Student: The target is a DUF1579 family protein from Solirubrobacterales, and the binder is a nanobody.
Target sequence: MNDLITARPTAANDFAFLAGTWDVANRRRFSAGLWDEFPATCTVSMCVDDLVQLDHYDAPDFPGRGHVKAVTVRAYDVTADTWSIVWLCNYADPDFVPMVGRWDGEHGLFHATTADADGTPLDVRFVWTRDGDDRARWEQAFSYDGGATWDVNWTMDFTRRG
Starting binder sequence: QVQLVESGGGLVQAGGSLRLSCAASGSLRGVKLMGWYRQAPGKQRELVAAIRVDGTIFYADSVKGRFTISRDNAKNTVYLQMNSLKPGDTAVYYCNLEKSKGTFLLYYWGQGTQVTVSS

This is the structural model for those sequences.
Amino acid sequence: MNDLITARPTAANDFAFLAGTWDVANRRRFSAGLWDEFPATCTVSMCVDDLVQLDHYDAPDFPGRGHVKAVTVRAYDVTADTWSIVWLCNYADPDFVPMVGRWDGEHGLFHATTADADGTPLDVRFVWTRDGDDRARWEQAFSYDGGATWDVNWTMDFTRRG
Amino acid sequence: QVQLVESGGGLVQAGGSLRLSCAASGSLRGVKLMGWYRQAPGKQRELVAAIRVDGTIFYADSVKGRFTISRDNAKNTVYLQMNSLKPGDTAVYYCNLEKSKGTFLLYYWGQGTQVTVSS
Repeated sequence: MNDLITARPTAANDFAFLAGTWDVANRRRFSAGLWDEFPATCTVSMCVDDLVQLDHYDAPDFPGRGHVKAVTVRAYDVTADTWSIVWLCNYADPDFVPMVGRWDGEHGLFHATTADADGTPLDVRFVWTRDGDDRARWEQAFSYDGGATWDVNWTMDFTRRG
Repeated sequence: QVQLVESGGGLVQAGGSLRLSCAASGSLRGVKLMGWYRQAPGKQRELVAAIRVDGTIFYADSVKGRFTISRDNAKNTVYLQMNSLKPGDTAVYYCNLEKSKGTFLLYYWGQGTQVTVSS
């Protein structure tokens, strides 16, 4: 019986617009409110029946580190109706603690709760903003006070190439 | 796991000098920078100086020209040479290390070393 196949929620398509190649303008906090600005590219594809998105990040002149390469994996959980996001890079050991969240319209909100080295709770937030098909923004913020205040420490402005 | 061990604090007269040391050990892949913060009684902890893994250096305006941060990469140790010390430099000085975890930064802190500058 064909009607036993459950259709996926439309949220499974929420990152599909990001497929393609992007010029990425980074702003990343150095110390004491100082910001580095540097270019990167992202090459983004859908795989695993569009349940997974791979994003190949390439920053040839990453301040303080030289040529940085990373892969972001974005995976849709059909049962939870959420996306999980993991960043794996060439300058640090792998970390598989995912950012978990969903889109609401043109904005995606993703969180992780972890701990600092001394056990102090740390909340991390990503905010994605979609501006049509050819522009997007990502930002990361930390909270040490249970989400009462957020300190933005990295932003990426995406412009579609071509 | 990262451990930070500070040394070199103490009591000094105004105009004098001290040299702080901070040795890092443990899992150091992904270290972004090391630096020094200080906290005087009743005040917030403030950044004093930082050195990035590529040698790029930052100083707070209040210490420029008087303090020098340096790093011995072979020993994973940073130093803070503090010259022309003023009573306003009196504080507990904390070694700090920022290490990447995914896109996140984790902050490791030493136990602190007291610097007291008498007039």

Tutor: Everything here is computed, not measured: a model generates each interface, and the effect on binding is predicted by scoring it.

Student: Suppose R29→L, R52→Y and Y108→R were introduced into the binder together. In the starting design, R29 (CDR1) forms a salt bridge with target D93 and packs against Y91 and A92. R52 (CDR2) pairs with D36 and lies on F30, P63 and G64, while Y108 (CDR3) rests on A117. What would happen to binding?

Tutor: It would probably weaken, and by a lot in the prediction. The model finds no pose it can trust, so there are no new contacts to read. A likely reason is that L29 and Y52 both give up a positive charge that faces an acidic target residue. The starting design remains the current lead.

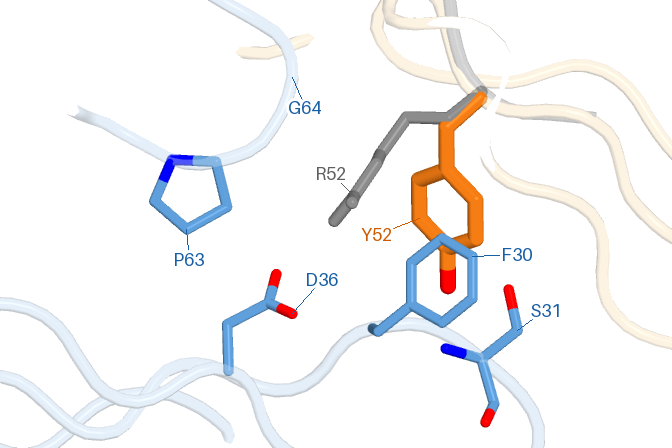
R52→Y laid onto the earlier design's pose, near target F30, S31, D36, P63 and G64; old side chain gray, new one orange, target residues blue. Only one of the repeated predictions is pictured each time, with dashes for its possible hydrogen bonds; only those that persist from model to model count as bonds in the text.

Student: Does the trio D54→E, K101→R and Y107→S leave binding unchanged? D54 (CDR2) packs on G64 and hydrogen-bonds to its backbone. In CDR3, K101 packs on D95 and hydrogen-bonds to T114, and the backbone of Y107 hydrogen-bonds to D116.

Tutor: No, predicted binding goes down, though not drastically. R101 keeps its contacts and adds a salt bridge with D95. E54 still packs on G64 but drops the hydrogen bond, and S107 makes only marginal contact with D116 and A117. The losses at 54 and 107 may outweigh the gain at 101, but the swaps came together. The lead stands.

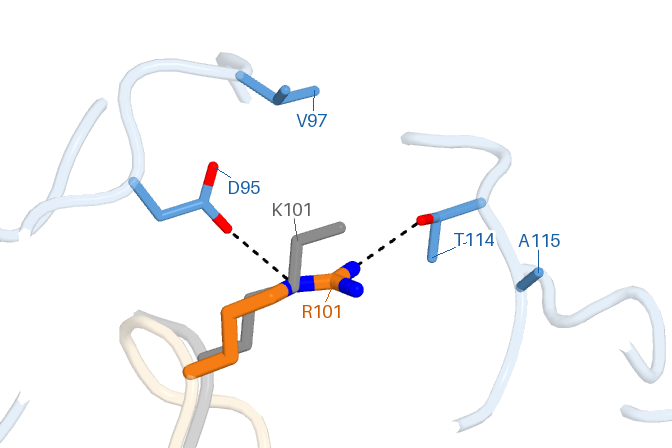
K101→R, with target D95, V97, T114 and A115.

Student: Does T56→E make this a better binder? T56, in CDR2, only grazes target F30.

Tutor: Yes, it does, according to the prediction. E56 now packs on F30, and K101 gains a salt bridge with D95, although L47 and F58 both lose contact with A32. Glutamate's longer side chain plausibly gives more cover over F30. As a single swap, it earns the credit itself, and this candidate becomes the current lead.

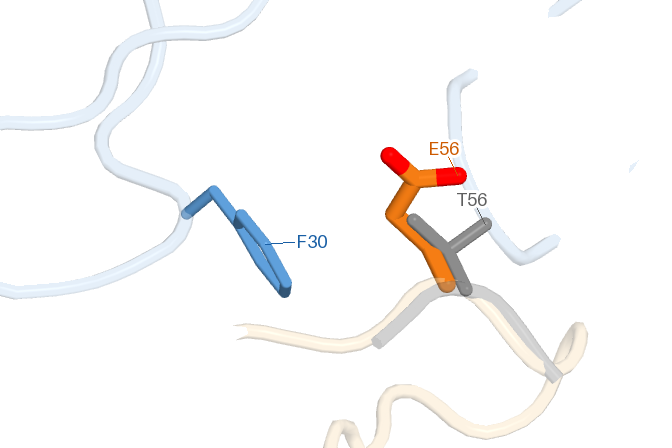
T56→E, with target F30.

Student: Compared with the current lead, has the version with G30→N and Y107→I improved predicted binding? G30 (CDR1) hydrogen-bonds through its backbone to R65 and to the backbone of Y91. Y107 packs on D116 and bonds to it through its backbone.

Tutor: No, predicted binding has declined, and steeply. No reliable pose emerges, so the new contacts are unknown. One possibility is that a side chain at 30, where glycine has none, disturbs the close backbone pairing. Y107→I could equally be at fault. The lead is unchanged.

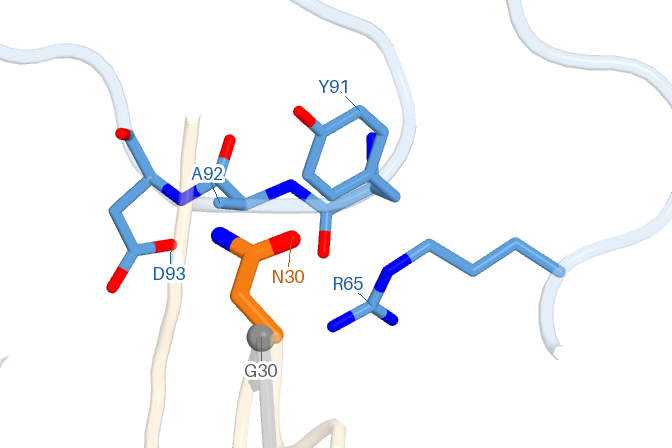
G30→N laid onto the earlier design's pose, with target R65, Y91, A92 and D93.

Student: Could S100→K, Y107→I and Y108→N weaken the interaction with the target? S100 hydrogen-bonds to R65 and packs on Y91. Y107 still contacts D116, and Y108 still rests on A117.

Tutor: Yes, the prediction is that they weaken it severely. Again the model offers no dependable pose. K100 would bring a positive charge towards R65, which is also positive, so repulsion may contribute. The two lost tyrosines could matter as much, and nothing here separates them. The lead holds.

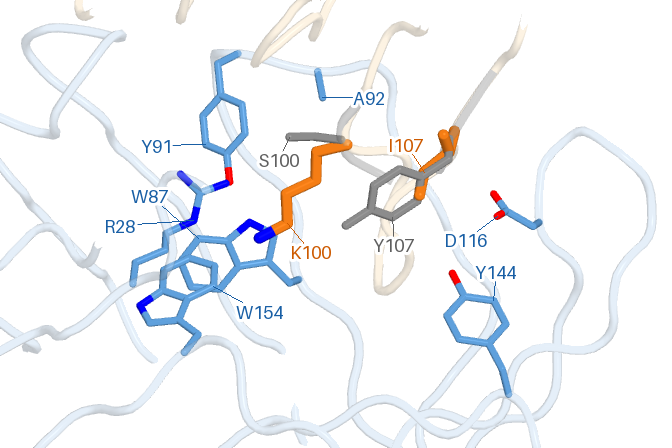
S100→K and Y107→I laid onto the earlier design's pose, with target R28, W87, Y91, A92, D116, Y144 and W154.

Student: Suppose G102→R and Y108→P were introduced. G102, in CDR3, sits at the edge of contact with W87, Y91 and D95, and Y108 packs on A117. What would happen?

Tutor: Binding would probably weaken, by a large margin in the prediction. The interface can't be modelled with confidence, so the contacts don't explain why. Arginine is far bulkier than glycine and may not fit so near those residues, but Y108→P could also be responsible. The lead stays put.

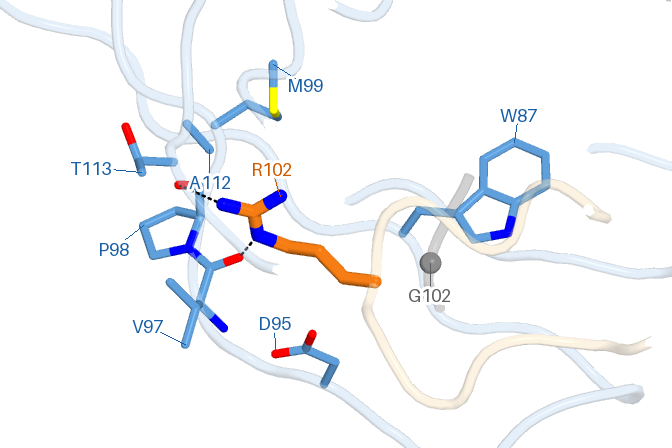
G102→R, with target W87, D95, V97, P98, M99, A112 and T113.

Student: Does pairing V53→F with D54→N leave binding unchanged? Both are in CDR2. V53 hardly meets G64, while D54 packs on G64 and hydrogen-bonds to its backbone.

Tutor: No, predicted binding goes up. F53 packs on R65, and N54 stays on G64, now joined to it backbone to backbone. There are costs: K32 and E56 come away from F30, and S100 loses its hydrogen bond to R65. The larger, aromatic F53 probably covers more of the target, but the two swaps can't be credited separately. This is the new lead.

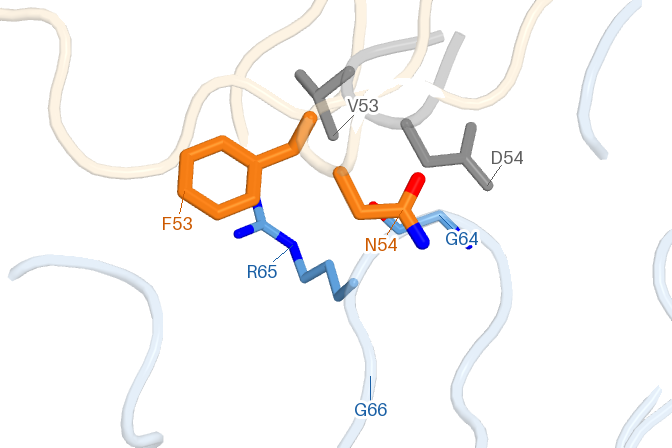
V53→F and D54→N, with target G64, R65 and G66.

Student: Do V31→K and R52→T make a better binder? V31 (CDR1) hydrogen-bonds to R65 through its backbone. R52 has its salt bridge with D36 and packs on F30 and G64.

Tutor: No, a much worse one by prediction, with no pose worth trusting. Threonine carries no charge, so D36 would lose its partner, which is a plausible cause. K31 also places a positive charge near R65, so the blame can't be assigned. The lead remains.

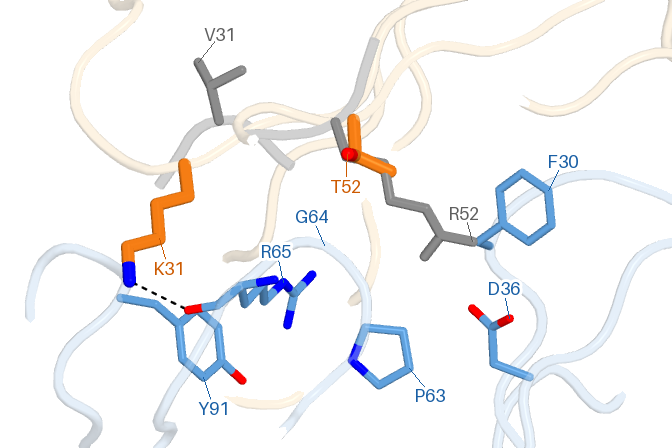
V31→K and R52→T, with target F30, D36, P63, G64, R65 and Y91.

Student: Measured against the current lead, does the version with F58→I, G102→S and Y107→A improve predicted binding? F58 (CDR2) packs on F30 and L34, G102 is still at the edge of contact, and Y107's backbone bonds to D116.

Tutor: No, it falls far behind. S102 gains a backbone hydrogen bond to Y91. However, I58 keeps only F30, A107 loses the bond to D116, and contacts made by R29, K32 and T103 thin out. Two aromatic rings disappear at once, which may be the main cost. The lead is kept.

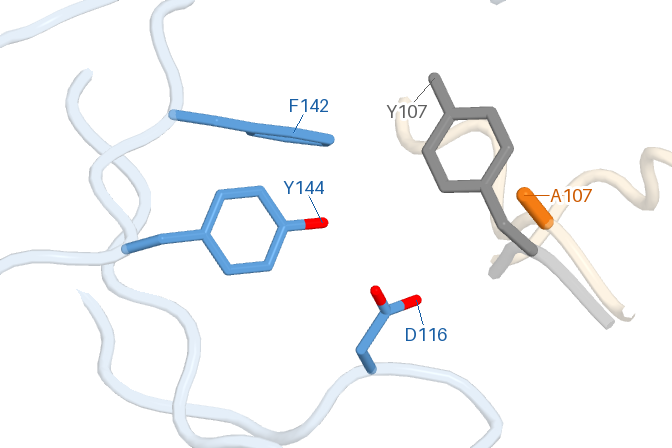
Y107→A, with target D116, F142 and Y144.

Student: Could F58→I and Y107→A weaken the interaction if G102 is left alone? The old contacts are the same: F58 on F30 and L34, Y107 bonded to D116.

Tutor: Yes, strongly, in the prediction. I58 again keeps F30 but not L34, and A107 again loses its bond. K32 also ends up near R65, another positive charge. So S102 isn't needed to produce the large drop, though 58 and 107 remain tangled. The lead doesn't change.

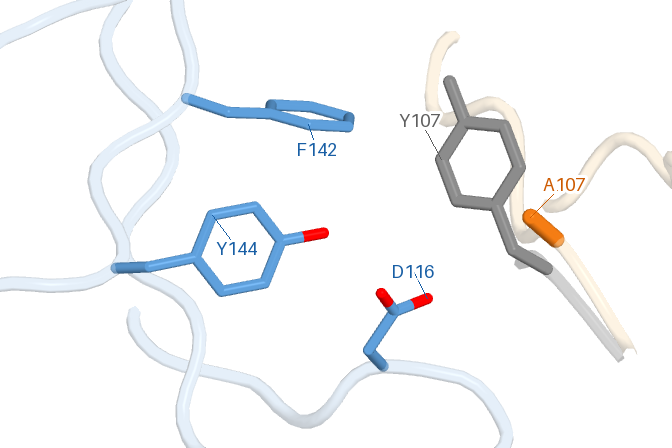
Y107→A from the paired swap, with target D116, F142 and Y144.

Student: Then suppose Y107→A were introduced by itself, removing the tyrosine whose backbone bonds to D116. What would happen?

Tutor: Binding would probably weaken, and the predicted drop is large again. A107 barely meets D116 and A117, R29 loses its hydrogen bond to N90's backbone, and G30 loses its pairing with Y91. This isolates the position: losing the tyrosine is enough for a large fall. The missing aromatic bulk is a likely cause, though the contacts only partly show it. F58→I stays unjudged, and the lead survives.

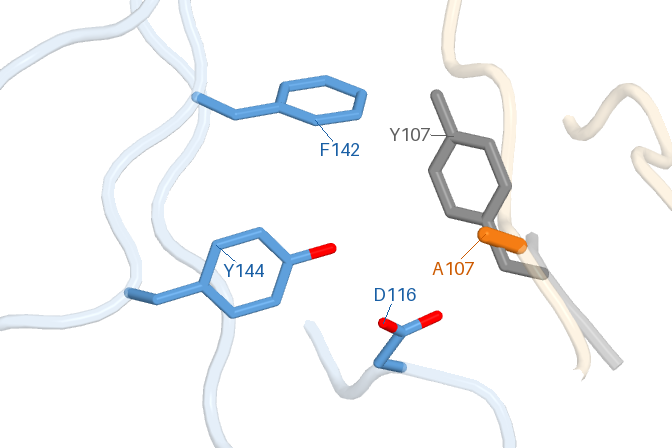
Y107→A alone, with target D116, F142 and Y144.

Student: Does the set K32→D, S100→Y and G102→S leave binding unchanged? K32 (CDR1) sits near R28, also positive, and its side chain hydrogen-bonds to R29's backbone. S100 packs on Y91, and G102 makes little contact.

Tutor: No, predicted binding goes up. D32 forms salt bridges with R28 and R65, Y100 packs on R28 and Y91 and hydrogen-bonds to R28, and S102 bonds to Y91 through its backbone. F58 loses F30, and Y107 loses its bond to D116. Turning a like-charge clash into attraction is a plausible reason, but the three swaps share the credit. This candidate takes over as lead.

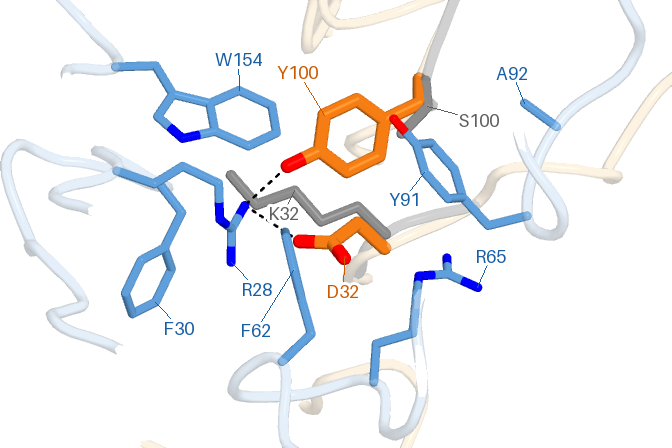
K32→D and S100→Y, with target R28, F30, F62, R65, Y91, A92 and W154.

Student: Do T103→S and L105→H make this a better binder? T103 (CDR3) packs on W87 and W154 and hydrogen-bonds to Q140 through both side chain and backbone. L105 packs on F30.

Tutor: No, a far worse one by prediction. S103 keeps W87 and one bond to Q140 but loses W154. H105 leaves F30 for R28, and E98 loses S31. Swapping greasy leucine for polar histidine probably sacrifices a good match with F30, although S103 may share the blame. The lead stands.

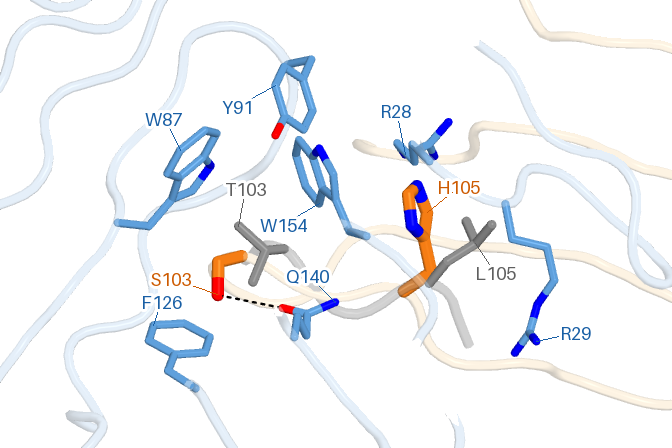
T103→S and L105→H, with target R28, R29, W87, Y91, F126, Q140 and W154.

Student: Against the current lead, has the version with R29→D, T103→S and L106→Q improved predicted binding? R29 holds D93 and packs around it, T103 is as before, and L106 (CDR3) just brushes A115, D116 and L122.

Tutor: No, it has declined sharply. D29 now sits beside D93, negative against negative. S103 keeps T103's contacts this time, and Q106 gains a hydrogen bond to A115's backbone. Charge repulsion at 29 is therefore the likeliest culprit, though not an isolated one. The lead is untouched.

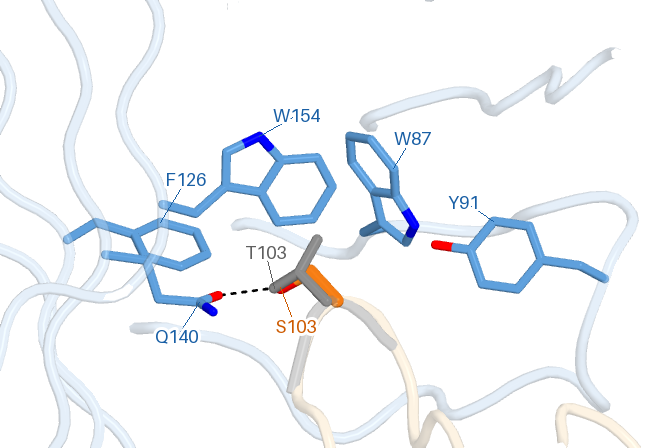
T103→S, with target W87, Y91, F126, Q140 and W154.

Student: Could G30→Q weaken the interaction? G30 pairs with Y91, backbone to backbone.

Tutor: Yes, it likely does, by a plain rather than a large margin. Q30 packs on A92 and D93 and hydrogen-bonds to D93, yet the pairing with Y91 goes, and R29 loses much of its hold on N90, A92 and D93. The added side chain probably crowds R29's spot. The lead stays.

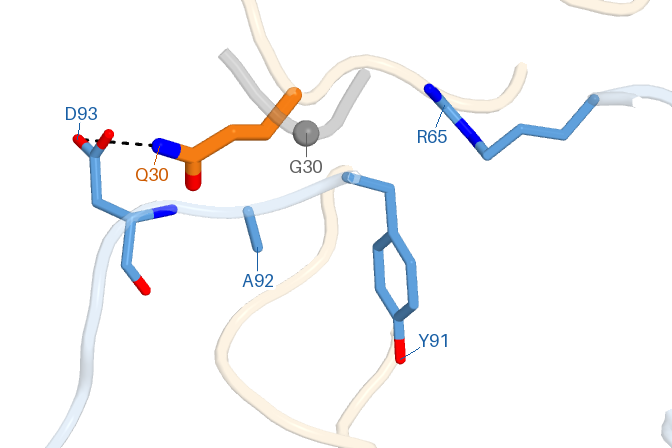
G30→Q, with target R65, Y91, A92 and D93.

Student: Which design is best overall?

Tutor: The one carrying K32→D, V53→F, D54→N, T56→E, S100→Y and G102→S. It is predicted to bind far better than the start, though real binding is untested.
Final binder sequence: QVQLVESGGGLVQAGGSLRLSCAASGSLRGVDLMGWYRQAPGKQRELVAAIRFNGEIFYADSVKGRFTISRDNAKNTVYLQMNSLKPGDTAVYYCNLEKYKSTFLLYYWGQGTQVTVSS

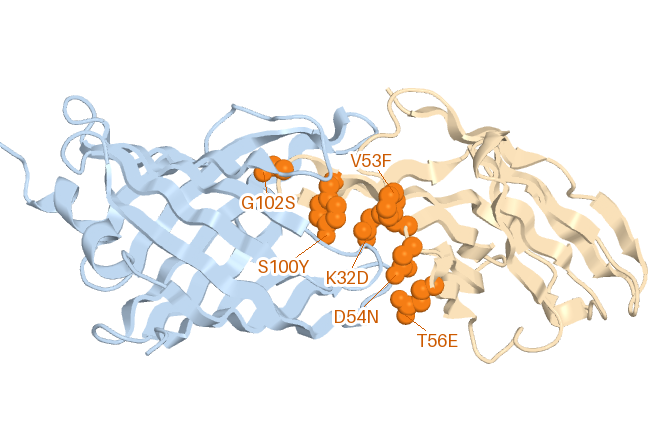
The whole final complex, target pale blue and binder pale orange, with the side chains that differ from the start as orange spheres.

Student: So what does this target want from a binder?

Tutor: The predictions favor matching its charges. Keep arginine at 29 for D93 and at 52 for D36; every replacement tried there falls badly, though always alongside other swaps. Near R28 and R65, aspartate at 32 and tyrosine at 100 look favorable as part of a set, while lysine at 100 appears in a failed one. Leave 30 as glycine, since glutamine alone costs binding. Keep tyrosine at 107: alanine alone is very costly, and serine and isoleucine appear only in losing sets. In CDR2, glutamate at 56 helps by itself, and phenylalanine at 53 with asparagine at 54 helps as a pair. At 102, serine is tolerated in the best design, while arginine appears in a failed set. Leucine at 105 suits F30, and threonine at 103 and tyrosine at 108 are safest kept, with less certainty. Above all, avoid placing like charges together or trimming the aromatic side chain at 107.